# Editing a minibinder against a putative T6SS immunity lipoprotein

The surface our binder covers has two parts: an extended loop near the target's N-terminus, and a neighbouring sheet where hydrophobic side chains lie among serines and charged residues. The target is a putative T6SS immunity periplasmic lipoprotein from Rosenbergiella australiborealis, and the binder is a 76-residue minibinder.

Target sequence: MRRSLLLLALTLLLVSCHLPRQYLLPLKVVVENNSLCFSLPPEVMNHHGALYYAGASISLREEEGWRVLWQSSLQPPLSVIPQKKCFDDAPINWRAGTYSLLVVSSTAEGKVRHRFEKTFTLTQDRTGHLAL

Starting binder: GIMTVEEFRELLRRAREDGDKLREVQYEKYPDTVNIFLYMEEAEGRNAVFEVYALLSDLDAMIELINEYKKEQAQQ

Co-folded model of the target and the binder:
Amino acid sequence: MRRSLLLLALTLLLVSCHLPRQYLLPLKVVVENNSLCFSLPPEVMNHHGALYYAGASISLREEEGWRVLWQSSLQPPLSVIPQKKCFDDAPINWRAGTYSLLVVSSTAEGKVRHRFEKTFTLTQDRTGHLAL
Amino acid sequence: GIMTVEEFRELLRRAREDGDKLREVQYEKYPDTVNIFLYMEEAEGRNAVFEVYALLSDLDAMIELINEYKKEQAQQ
């Protein structure tokens, strides 16, 4: 009896301490009008109806790791995520390099969150035009 | 559930054994607790997140462990 309860308690503690890894969902990026834009997977958008923008961050790959260049505020009220969102207003100095875009979404109730990520490489031609 | 400082130390030790590279940390603070999101790049190149729930009073100790992880990561 006591050993069975101890094993159950240890099992419960292991479940609590053994947080499963959550893998980030893909998102799509494109360059349009020399701006970086993203869209979420249609199946996730269709399944939940409206998803609300709960944050974003953009990081640049460096030799020693990733450096966060920009991140949004997580302060309410949250805006609806459009089918496509462009960073033409963001204070990001785009240059050639490898980047990571992280987008966090929430449902209207705030009960379900998803995290989306895309690692991508930008090049820049002689005229300053960006390309993936 | 709420993770202790020692459980968090063990989480980070296991992540290092697996070769996970810490990319970014995000915090969500509440009056008595904090949610800590560790964004990791696995050795295979997949991106994952650990969601850690902790007492706010433990946050300084957990930040020290995160900084040790980053420092050791940079030396490899």
């Amino acid at each position: 009896m006591r050993r069975s309860l101890l094993l159950l308690a240890l099992t419960l503690l292991l479940v609590s301490c053994h947080l499963p890894r959550q893998y980030l969902l893909p998102l799509k990026v494109v360059v349009e009008n020399n701006s970086l834009c993203f869209s979420l997977p249609p199946e996730v958008m269709n399944h939940h109806g409206a998803l609300y923008y709960a944050g974003a961050s953009i990081s640049l790959r460096e030799e020693e790791g990733w450096r966060v260049l920009w991140q949004s505020s997580l302060q309410p009220p949250l805006s609806v995520i459009p089918q496509k969102k462009c960073f033409d207003d963001a204070p990001i100095n785009w240059r050639a390099g490898t980047y990571s875009l992280l987008v966090v979404s929430s449902t209207a109730e705030g009960k379900v969150r998803h995290r989306f990520e895309k690692t991508f490489t930008l090049t820049q031609d002689r005229t300053g035009h960006l390309a993936l | 559930g709420i993770m202790t400082v020692e459980e968090f130390r063990e989480l980070l030790r296991r992540a290092r054994e697996d070769g996970d590279k810490l990319r970014e940390v995000q915090y969500e603070k509440y009056p008595d607790t904090v949610n800590i999101f560790l964004y990791m790049e696995e050795a295979e190149g997949r991106n994952a997140v650990f969601e850690v729930y902790a007492l706010l009073s433990d946050l300084d100790a957990m930040i020290e462990l995160i900084n040790e992880y980053k420092k050791e990561q940079a030396q490899q």

All structures and binding outcomes here are computed predictions, not measurements.

The binder's third strand pairs with the backbone of target Q22 and L24, while its first two strands reach across the sheet. Each trial edits the reference, the best design so far. Residues belong to the binder unless marked as the target's.

## 1. R23V

R23, in the first strand, rests on target W66, hydrogen-bonds to target S100 and forms a salt bridge with target E117. Would a colleague be right to expect poorer binding from R23V?

Yes, predicted binding weakens, and the starting design remains the reference. The variant has no reliable placement, probably because valine lacks both arginine's reach and its charge.

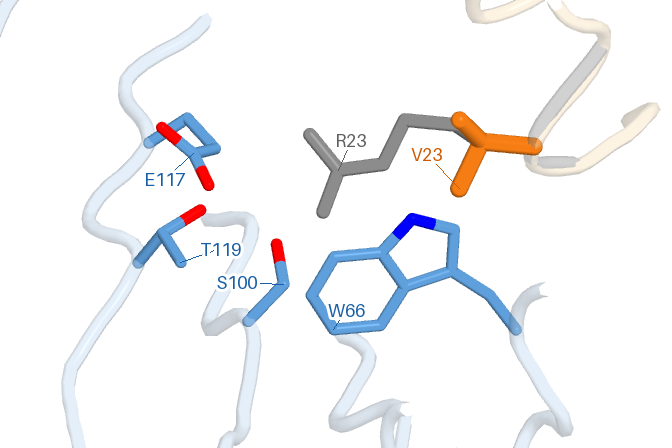
R23V laid onto the earlier pose, with the old side chain gray, the new one orange, and target W66, S100, E117 and T119 blue. Here and below, any dashes link polar atoms that lie close in one sampled model; the description keeps to bonds found in a majority of the models.

## 2. E28V, E41P, E42L and A74T

The strand glutamates E28, E41 and E42 pair with target R113, R61 and R21 respectively, while A74 in the second helix grazes target E64. Do E28V, E41P, E42L and A74T together affect binding?

They seem to: modelled binding weakens, with no dependable pose, and the edits are dropped. Lost salt bridges or a proline disrupting the strand could be responsible.

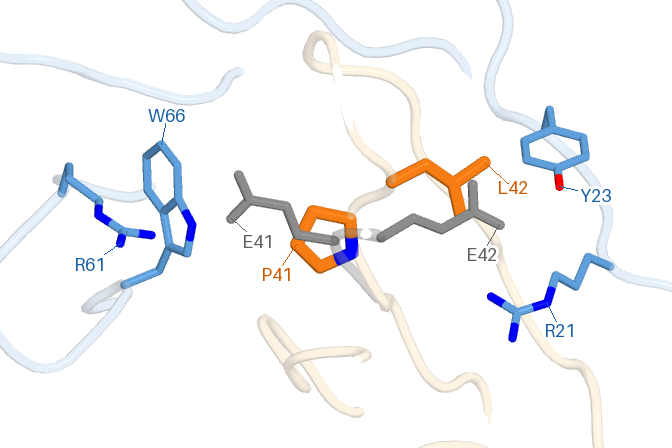
E42L and E41P laid onto the earlier pose, with target R21, Y23, R61 and W66.

## 3. R23L, E24V, Y39F and A48I

R23, E24 and Y39 hydrogen-bond to target S100, S57 and R115 respectively, and A48 lies against target Y23. Will the target be held less tightly after the strand edits R23L, E24V, Y39F and A48I?

Yes, the prediction is less tightly, so the reference stands. No clear pose emerges. Stripping polar groups may cost more than added hydrophobicity repays, though no edit can be singled out.

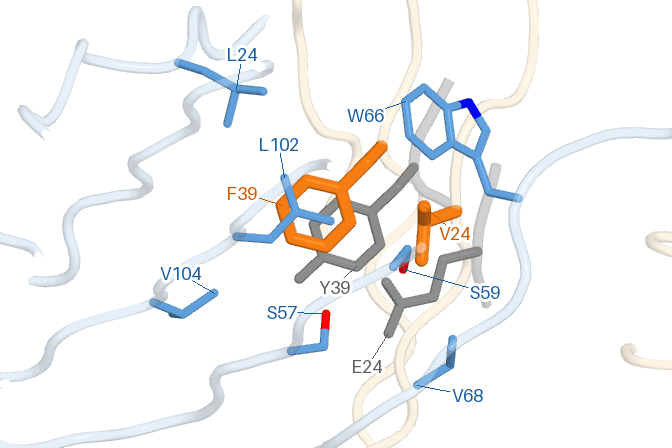
Y39F and E24V, with target residues including L24, S57, V68 and L102.

## 4. Y39R

Y39, in the second strand, nestles among target L24, L102 and R115, hydrogen-bonding to the last. If we can afford only edits that improve binding, does Y39R qualify?

It doesn't: predicted binding goes down, and tyrosine stays. The pose is uncertain, but a positive charge seems ill suited to a site lined by leucines and another arginine.

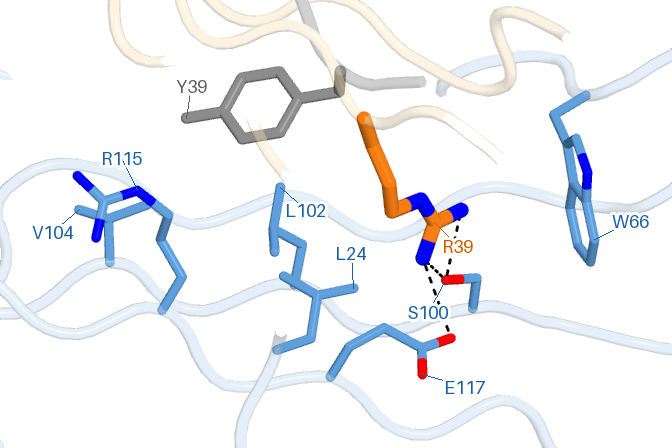
Y39R, with target residues including L24, L102 and R115.

## 5. A74E

A74, near the end of the second helix, only brushes target E64. A colleague thinks A74E binds more poorly; do you agree?

Computed binding is comparable, and the reference is unchanged. The glutamate also scarcely meets target E64, so the like charges are presumably too peripheral to matter.

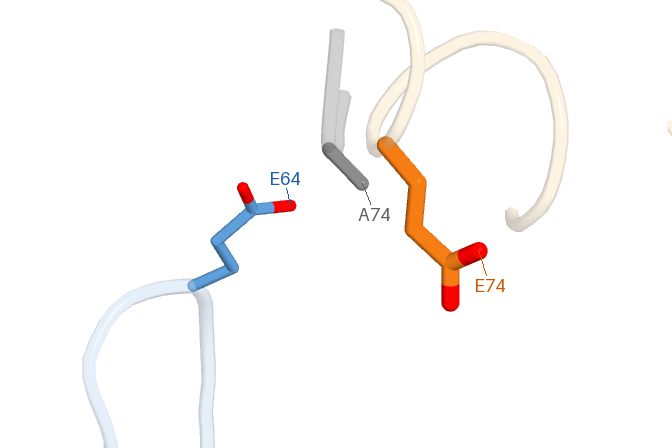
A74E beside target E64.

## 6. N47V

N47, in the third strand, pairs backbones with target L24, leans on it, and hydrogen-bonds to target E117. Does N47V affect binding?

It seems to: predicted binding improves, and N47V enters the reference. Valine preserves the backbone pairing and sits against target L24 and E117, while F50 gains contact with target L19. Valine's preference for strands and its nonpolar surface plausibly outweigh the lost hydrogen bond.

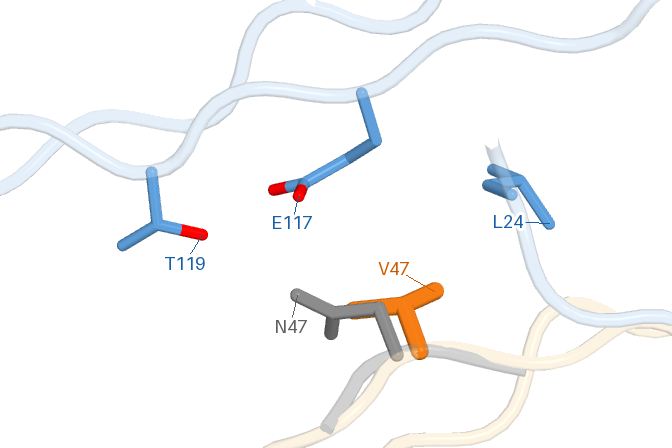
N47V with target L24, E117 and T119.

## 7. F50Y

Further along that strand, F50 lies against target L19 and R21. Will the target be bound less tightly after F50Y?

No, it is predicted to be bound more tightly, and the edit is carried forward. Tyrosine retains the packing and adds a hydrogen bond to target R21, a likely source of the gain. Nearby, L11 shifts from target L19 to target P20, and D18 meets target L19.

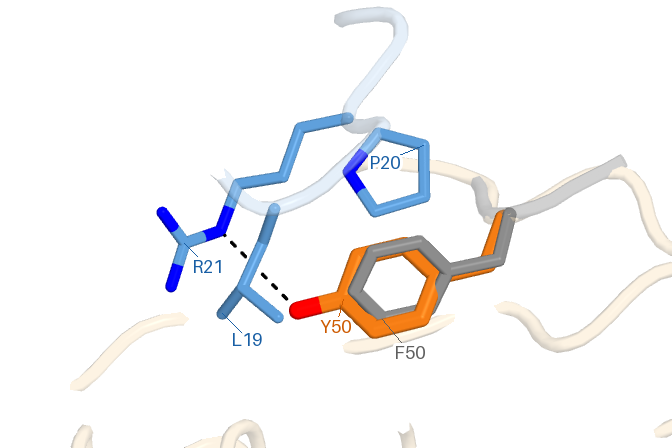
F50Y with target L19, P20 and R21.

## 8. E28Y

E28, in the first strand, forms a salt bridge with target R113. On a budget reserved for improvements, does E28Y earn a place?

No, modelled binding falls sharply, and glutamate stays. Tyrosine touches target A54 and hydrogen-bonds to its backbone, but the salt bridge is gone. Y39 also loses target R115, and V47 its backbone bond to target L24, suggesting that the new contact comes with a disturbed central interface.

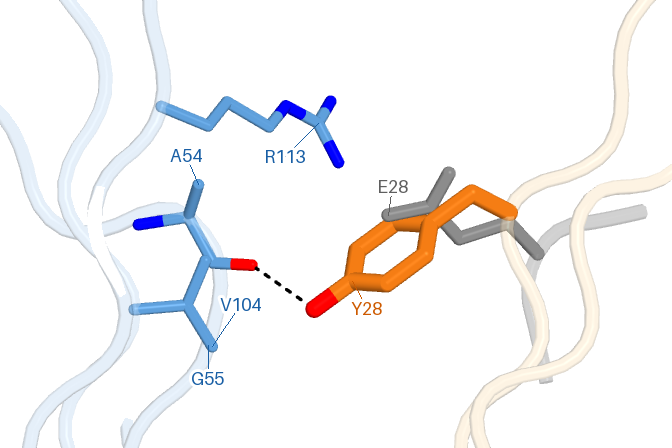
E28Y with target A54, G55, V104 and R113.

## 9. D18N, E24Q, Q26V and V49L

D18 in the first helix pairs with target R21. In the strands, E24 contacts target S57 and V68, Q26 skims the target's sheet, and V49 fits against target Q22, L24 and R115. Is a colleague right that D18N, E24Q, Q26V and V49L together weaken binding?

Yes, predicted binding is far poorer, and none is kept. Without a trustworthy pose, the lost charges and crowding at position 49 are only possible causes.

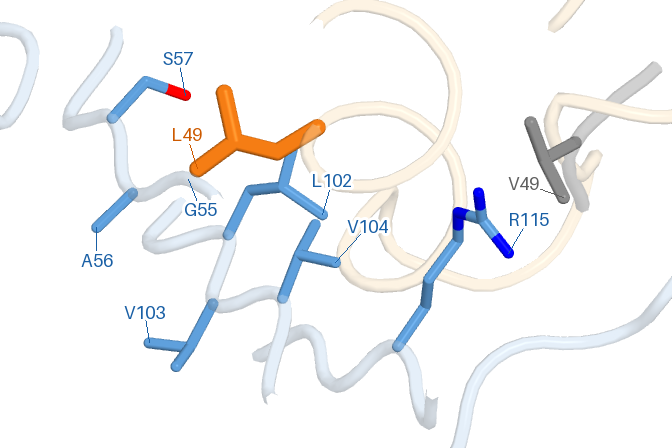
V49L laid onto the earlier pose, with target residues including S57, L102, V104 and R115.

## 10. L11F

L11, in the first helix, rests against target P20. Can you tell whether L11F changes binding?

It appears to: computed binding weakens greatly, and leucine is retained. The ring settles on target L19, R14 and D18 lose touch with that residue, and D18 loses its salt bridge to target R21. The extra bulk may unseat the helix.

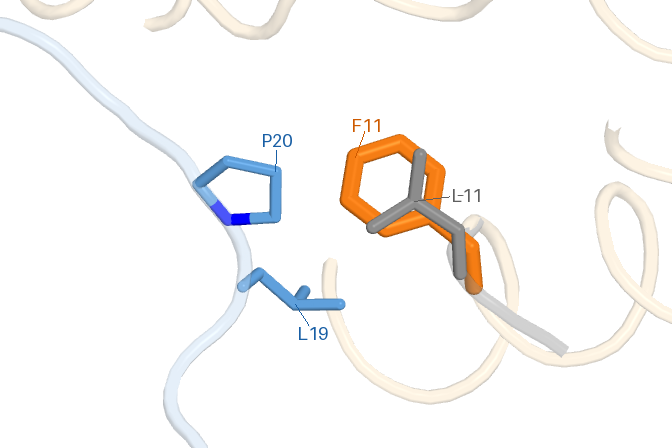
L11F with target L19 and P20.

## 11. E24V, E41M, E42R and V49S

Across the strands, E24 hydrogen-bonds to target S57, E41 now just grazes target R61 and W66, E42 engages target R21 and Y23, and V49 contacts target Q22, L24 and R115. Will E24V, E41M, E42R and V49S loosen the grip?

Yes, the predicted grip is much looser, and the reference holds. No pose is convincing. Repulsion between R42 and target R21 is one candidate cause, and reduced packing at position 49 is another.

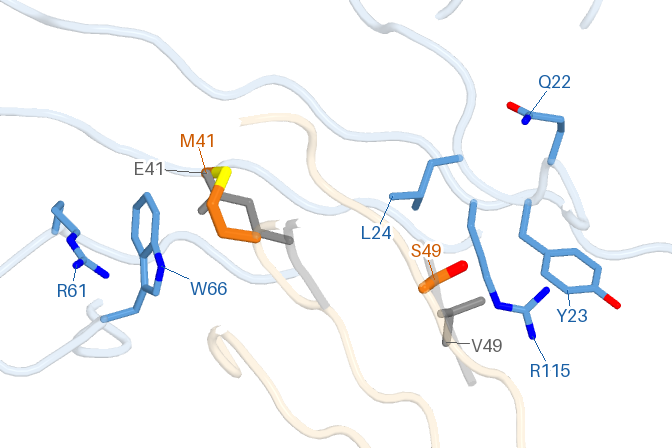
V49S and E41M with target Q22, Y23, L24, R61, W66 and R115.

## 12. E24D

E24 reaches from the first strand to hydrogen-bond with target S57 and lie against target V68. If only gains are worth paying for, is E24D worth it?

No, predicted binding drops steeply, and the edit is discarded. Aspartate keeps the charge and the hydrogen bond but loses target V68, while E51 gains a hydrogen bond to target Q22. Length seems to matter, although these small changes hardly explain so large a loss.

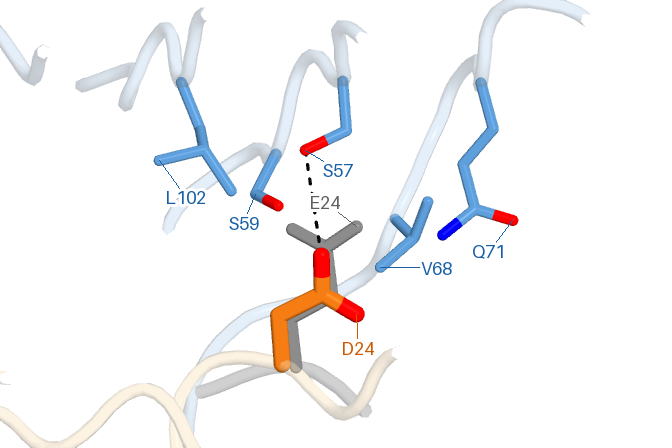
E24D with target S57, S59, V68, Q71 and L102.

## 13. E24A, R46I, A48F and E51D

E24 contacts target S57 and V68. In the third strand, R46 and A48 touch target Y23, and E51 pairs with target R115. Should we believe a colleague who expects poorer binding from E24A, R46I, A48F and E51D?

Yes, modelled binding is poorer, and the set is dropped. I46 and F48 maintain their positions' contacts, but A24 and D51 hardly reach their partners, and the first helix loses packing. The shortened side chains are plausible, unproven causes.

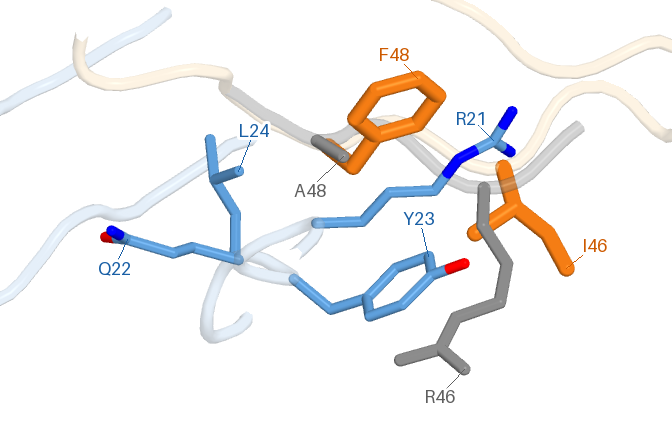
A48F and R46I with target R21, Q22, Y23 and L24.

## 14. R14I, A15Y, R46L and Q73H

In the first helix, R14 hydrogen-bonds to the backbone of target V15, S16 and H18, and A15 skims target L19. R46 lies on target Y23, while Q73 in the second helix has no steady partner. Do R14I, A15Y, R46L and Q73H make a difference?

They seem to: predicted binding is much weaker, and the reference stays. The binder cannot be placed reliably. A bulky tyrosine might crowd the target's loop, but the edits' effects cannot be separated.

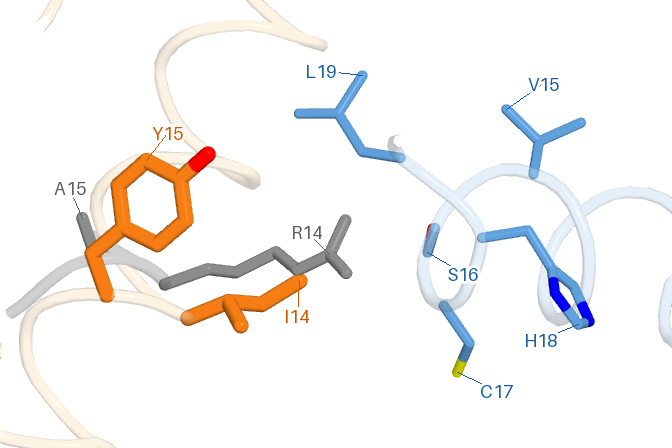
R14I and A15Y with target V15, S16, C17, H18 and L19.

## 15. A48F

A48, in the third strand, sets its methyl group against target R21 and Y23. Will the target be held less tightly after A48F alone?

No, the prediction is more tightly, and A48F joins the reference. The ring meets the same partners, probably covering them more fully. L11 moves from target P20 back to target L19, which R14 and D18 release. Trial 13 included this edit too, so a losing combination can conceal a useful change.

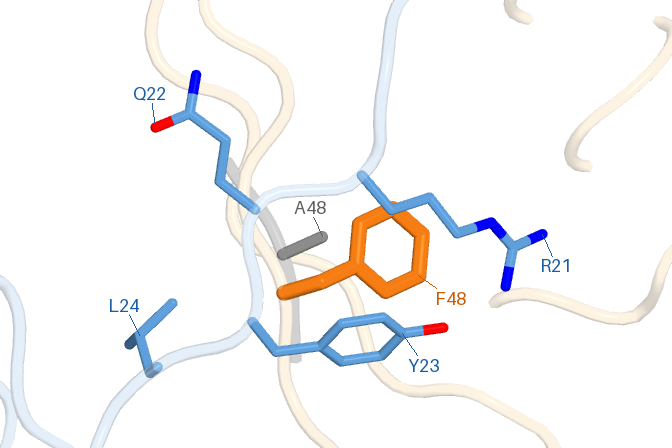
A48F with target R21, Q22, Y23 and L24.

## 16. E28K

E28 still links the first strand to target R113 by a salt bridge. With funds only for better binders, does E28K qualify?

It doesn't: computed binding plunges, no credible pose appears, and glutamate remains. Lysine would face a like charge. Together with E28Y, this suggests that the salt bridge is an important anchor.

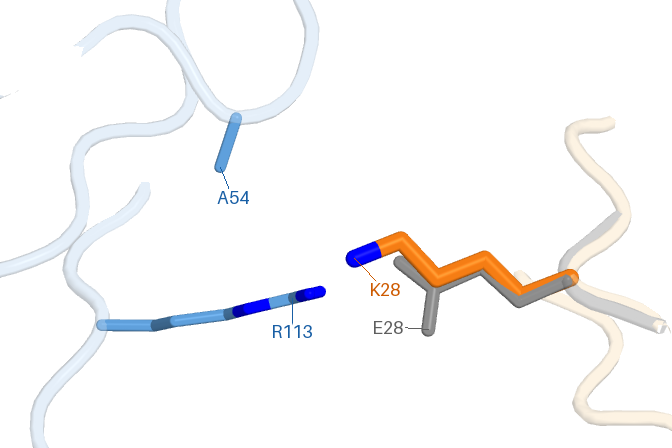
E28K laid onto the earlier pose, with target A54 and R113.

## 17. R14E

In the present reference, R14 of the first helix only brushes target S16, C17 and H18. Is it true, as a colleague suspects, that R14E binds more poorly?

No, predicted binding is comparable, and the reference is unchanged. Glutamate makes only glancing contact with target H18. Reversing a charge apparently costs little where the side chain is so loosely engaged.

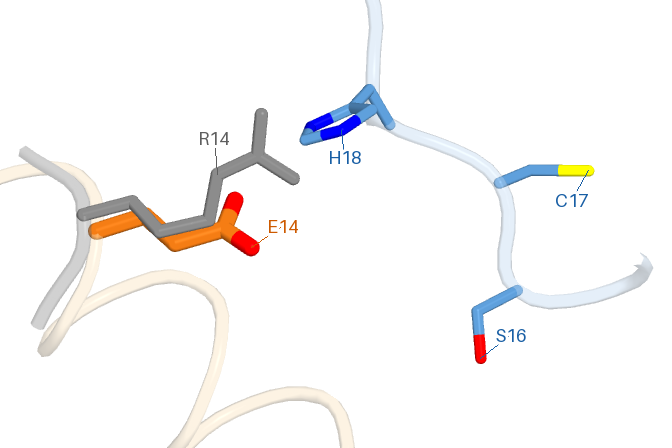
R14E with target S16, C17 and H18.

## 18. D18E, E24Q, E42D and Y50K

D18 and E42 both pair with target R21, E24 contacts target S57 and V68, and Y50 now lies across target L19, P20 and R21. Do D18E, E24Q, E42D and Y50K alter binding?

They seem to: modelled binding improves, and all four enter the reference. E18 keeps its salt bridge, and Q24 preserves the glutamate's contacts. D42 lets go of target R21 but still hydrogen-bonds to target Y23. K50 lies along target L19 and R21 and bonds to the former's backbone, while V49 loses its packing against target Q22. No single edit can take the credit, though position 24 apparently needs reach more than charge.

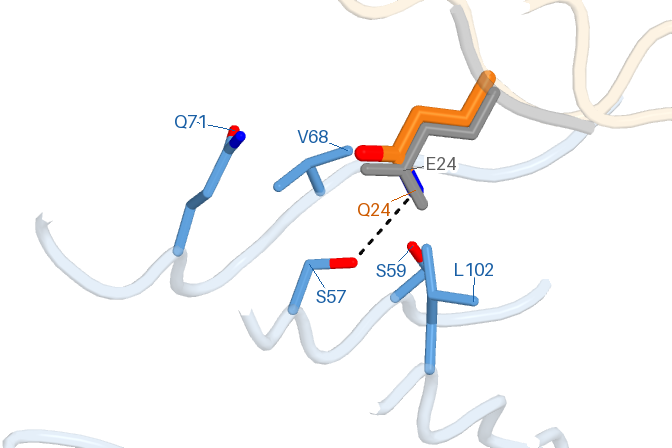
E24Q with target S57, S59, V68, Q71 and L102.

## 19. E7R

E7, early in the first helix, rests against target C17. Will binding be less tight after E7R?

No, it is predicted to be about equally tight, and the edit is not adopted. Arginine touches the same cysteine, suggesting a contact indifferent to the sign of the charge.

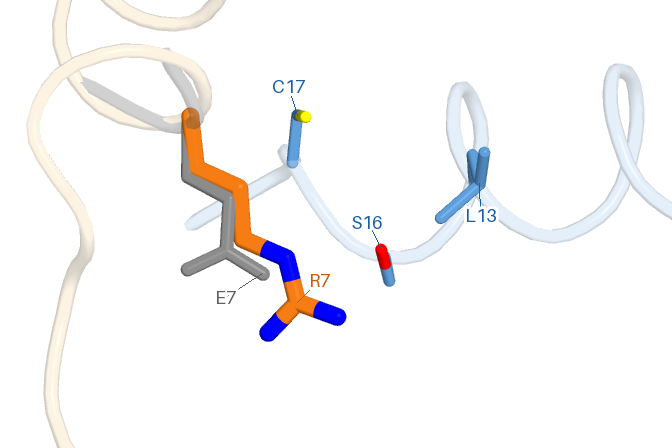
E7R with target L13, S16 and C17.

## What this target wants from a binder

The best design comes from trial 18 and is predicted to bind far better than the start, from which it differs by D18E, E24Q, E42D, N47V, A48F and F50K.

Final binder: GIMTVEEFRELLRRAREEGDKLRQVQYEKYPDTVNIFLYMEDAEGRVFVKEVYALLSDLDAMIELINEYKKEQAQQ

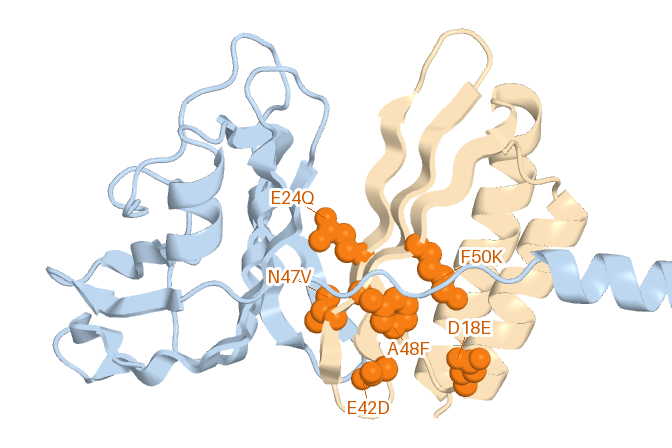
The final complex, with the target pale blue, the binder pale orange and the side chains that differ from the start as orange spheres.

Along the target's loop, the predictions favor a hydrophobic strand. V47 and V49 pair backbones with target L24 and Q22, and an aromatic ring at position 48 covers target R21 and Y23. Position 50 seems to suit a side chain that can both pack and hydrogen-bond. Around this strand, acids at 18 and 20 meet target R21, and an acid at 42 bonds to target Y23.

Over the target's sheet, the predictions favor arginine at 23 for target W66 and E117, glutamate at 28 for target R113, and tyrosine at 39 among target L24, L102 and R115. F37 and E51 also contact target R115. Position 24 appears to need a polar side chain long enough to reach both target S57 and V68.

The predictions argue against shortening residue 23 or 24, giving up the acid at 28, placing arginine at 39 or enlarging L11 to phenylalanine. Charge changes at the peripheral positions 7, 14 and 74 are tolerated but bring no predicted gain.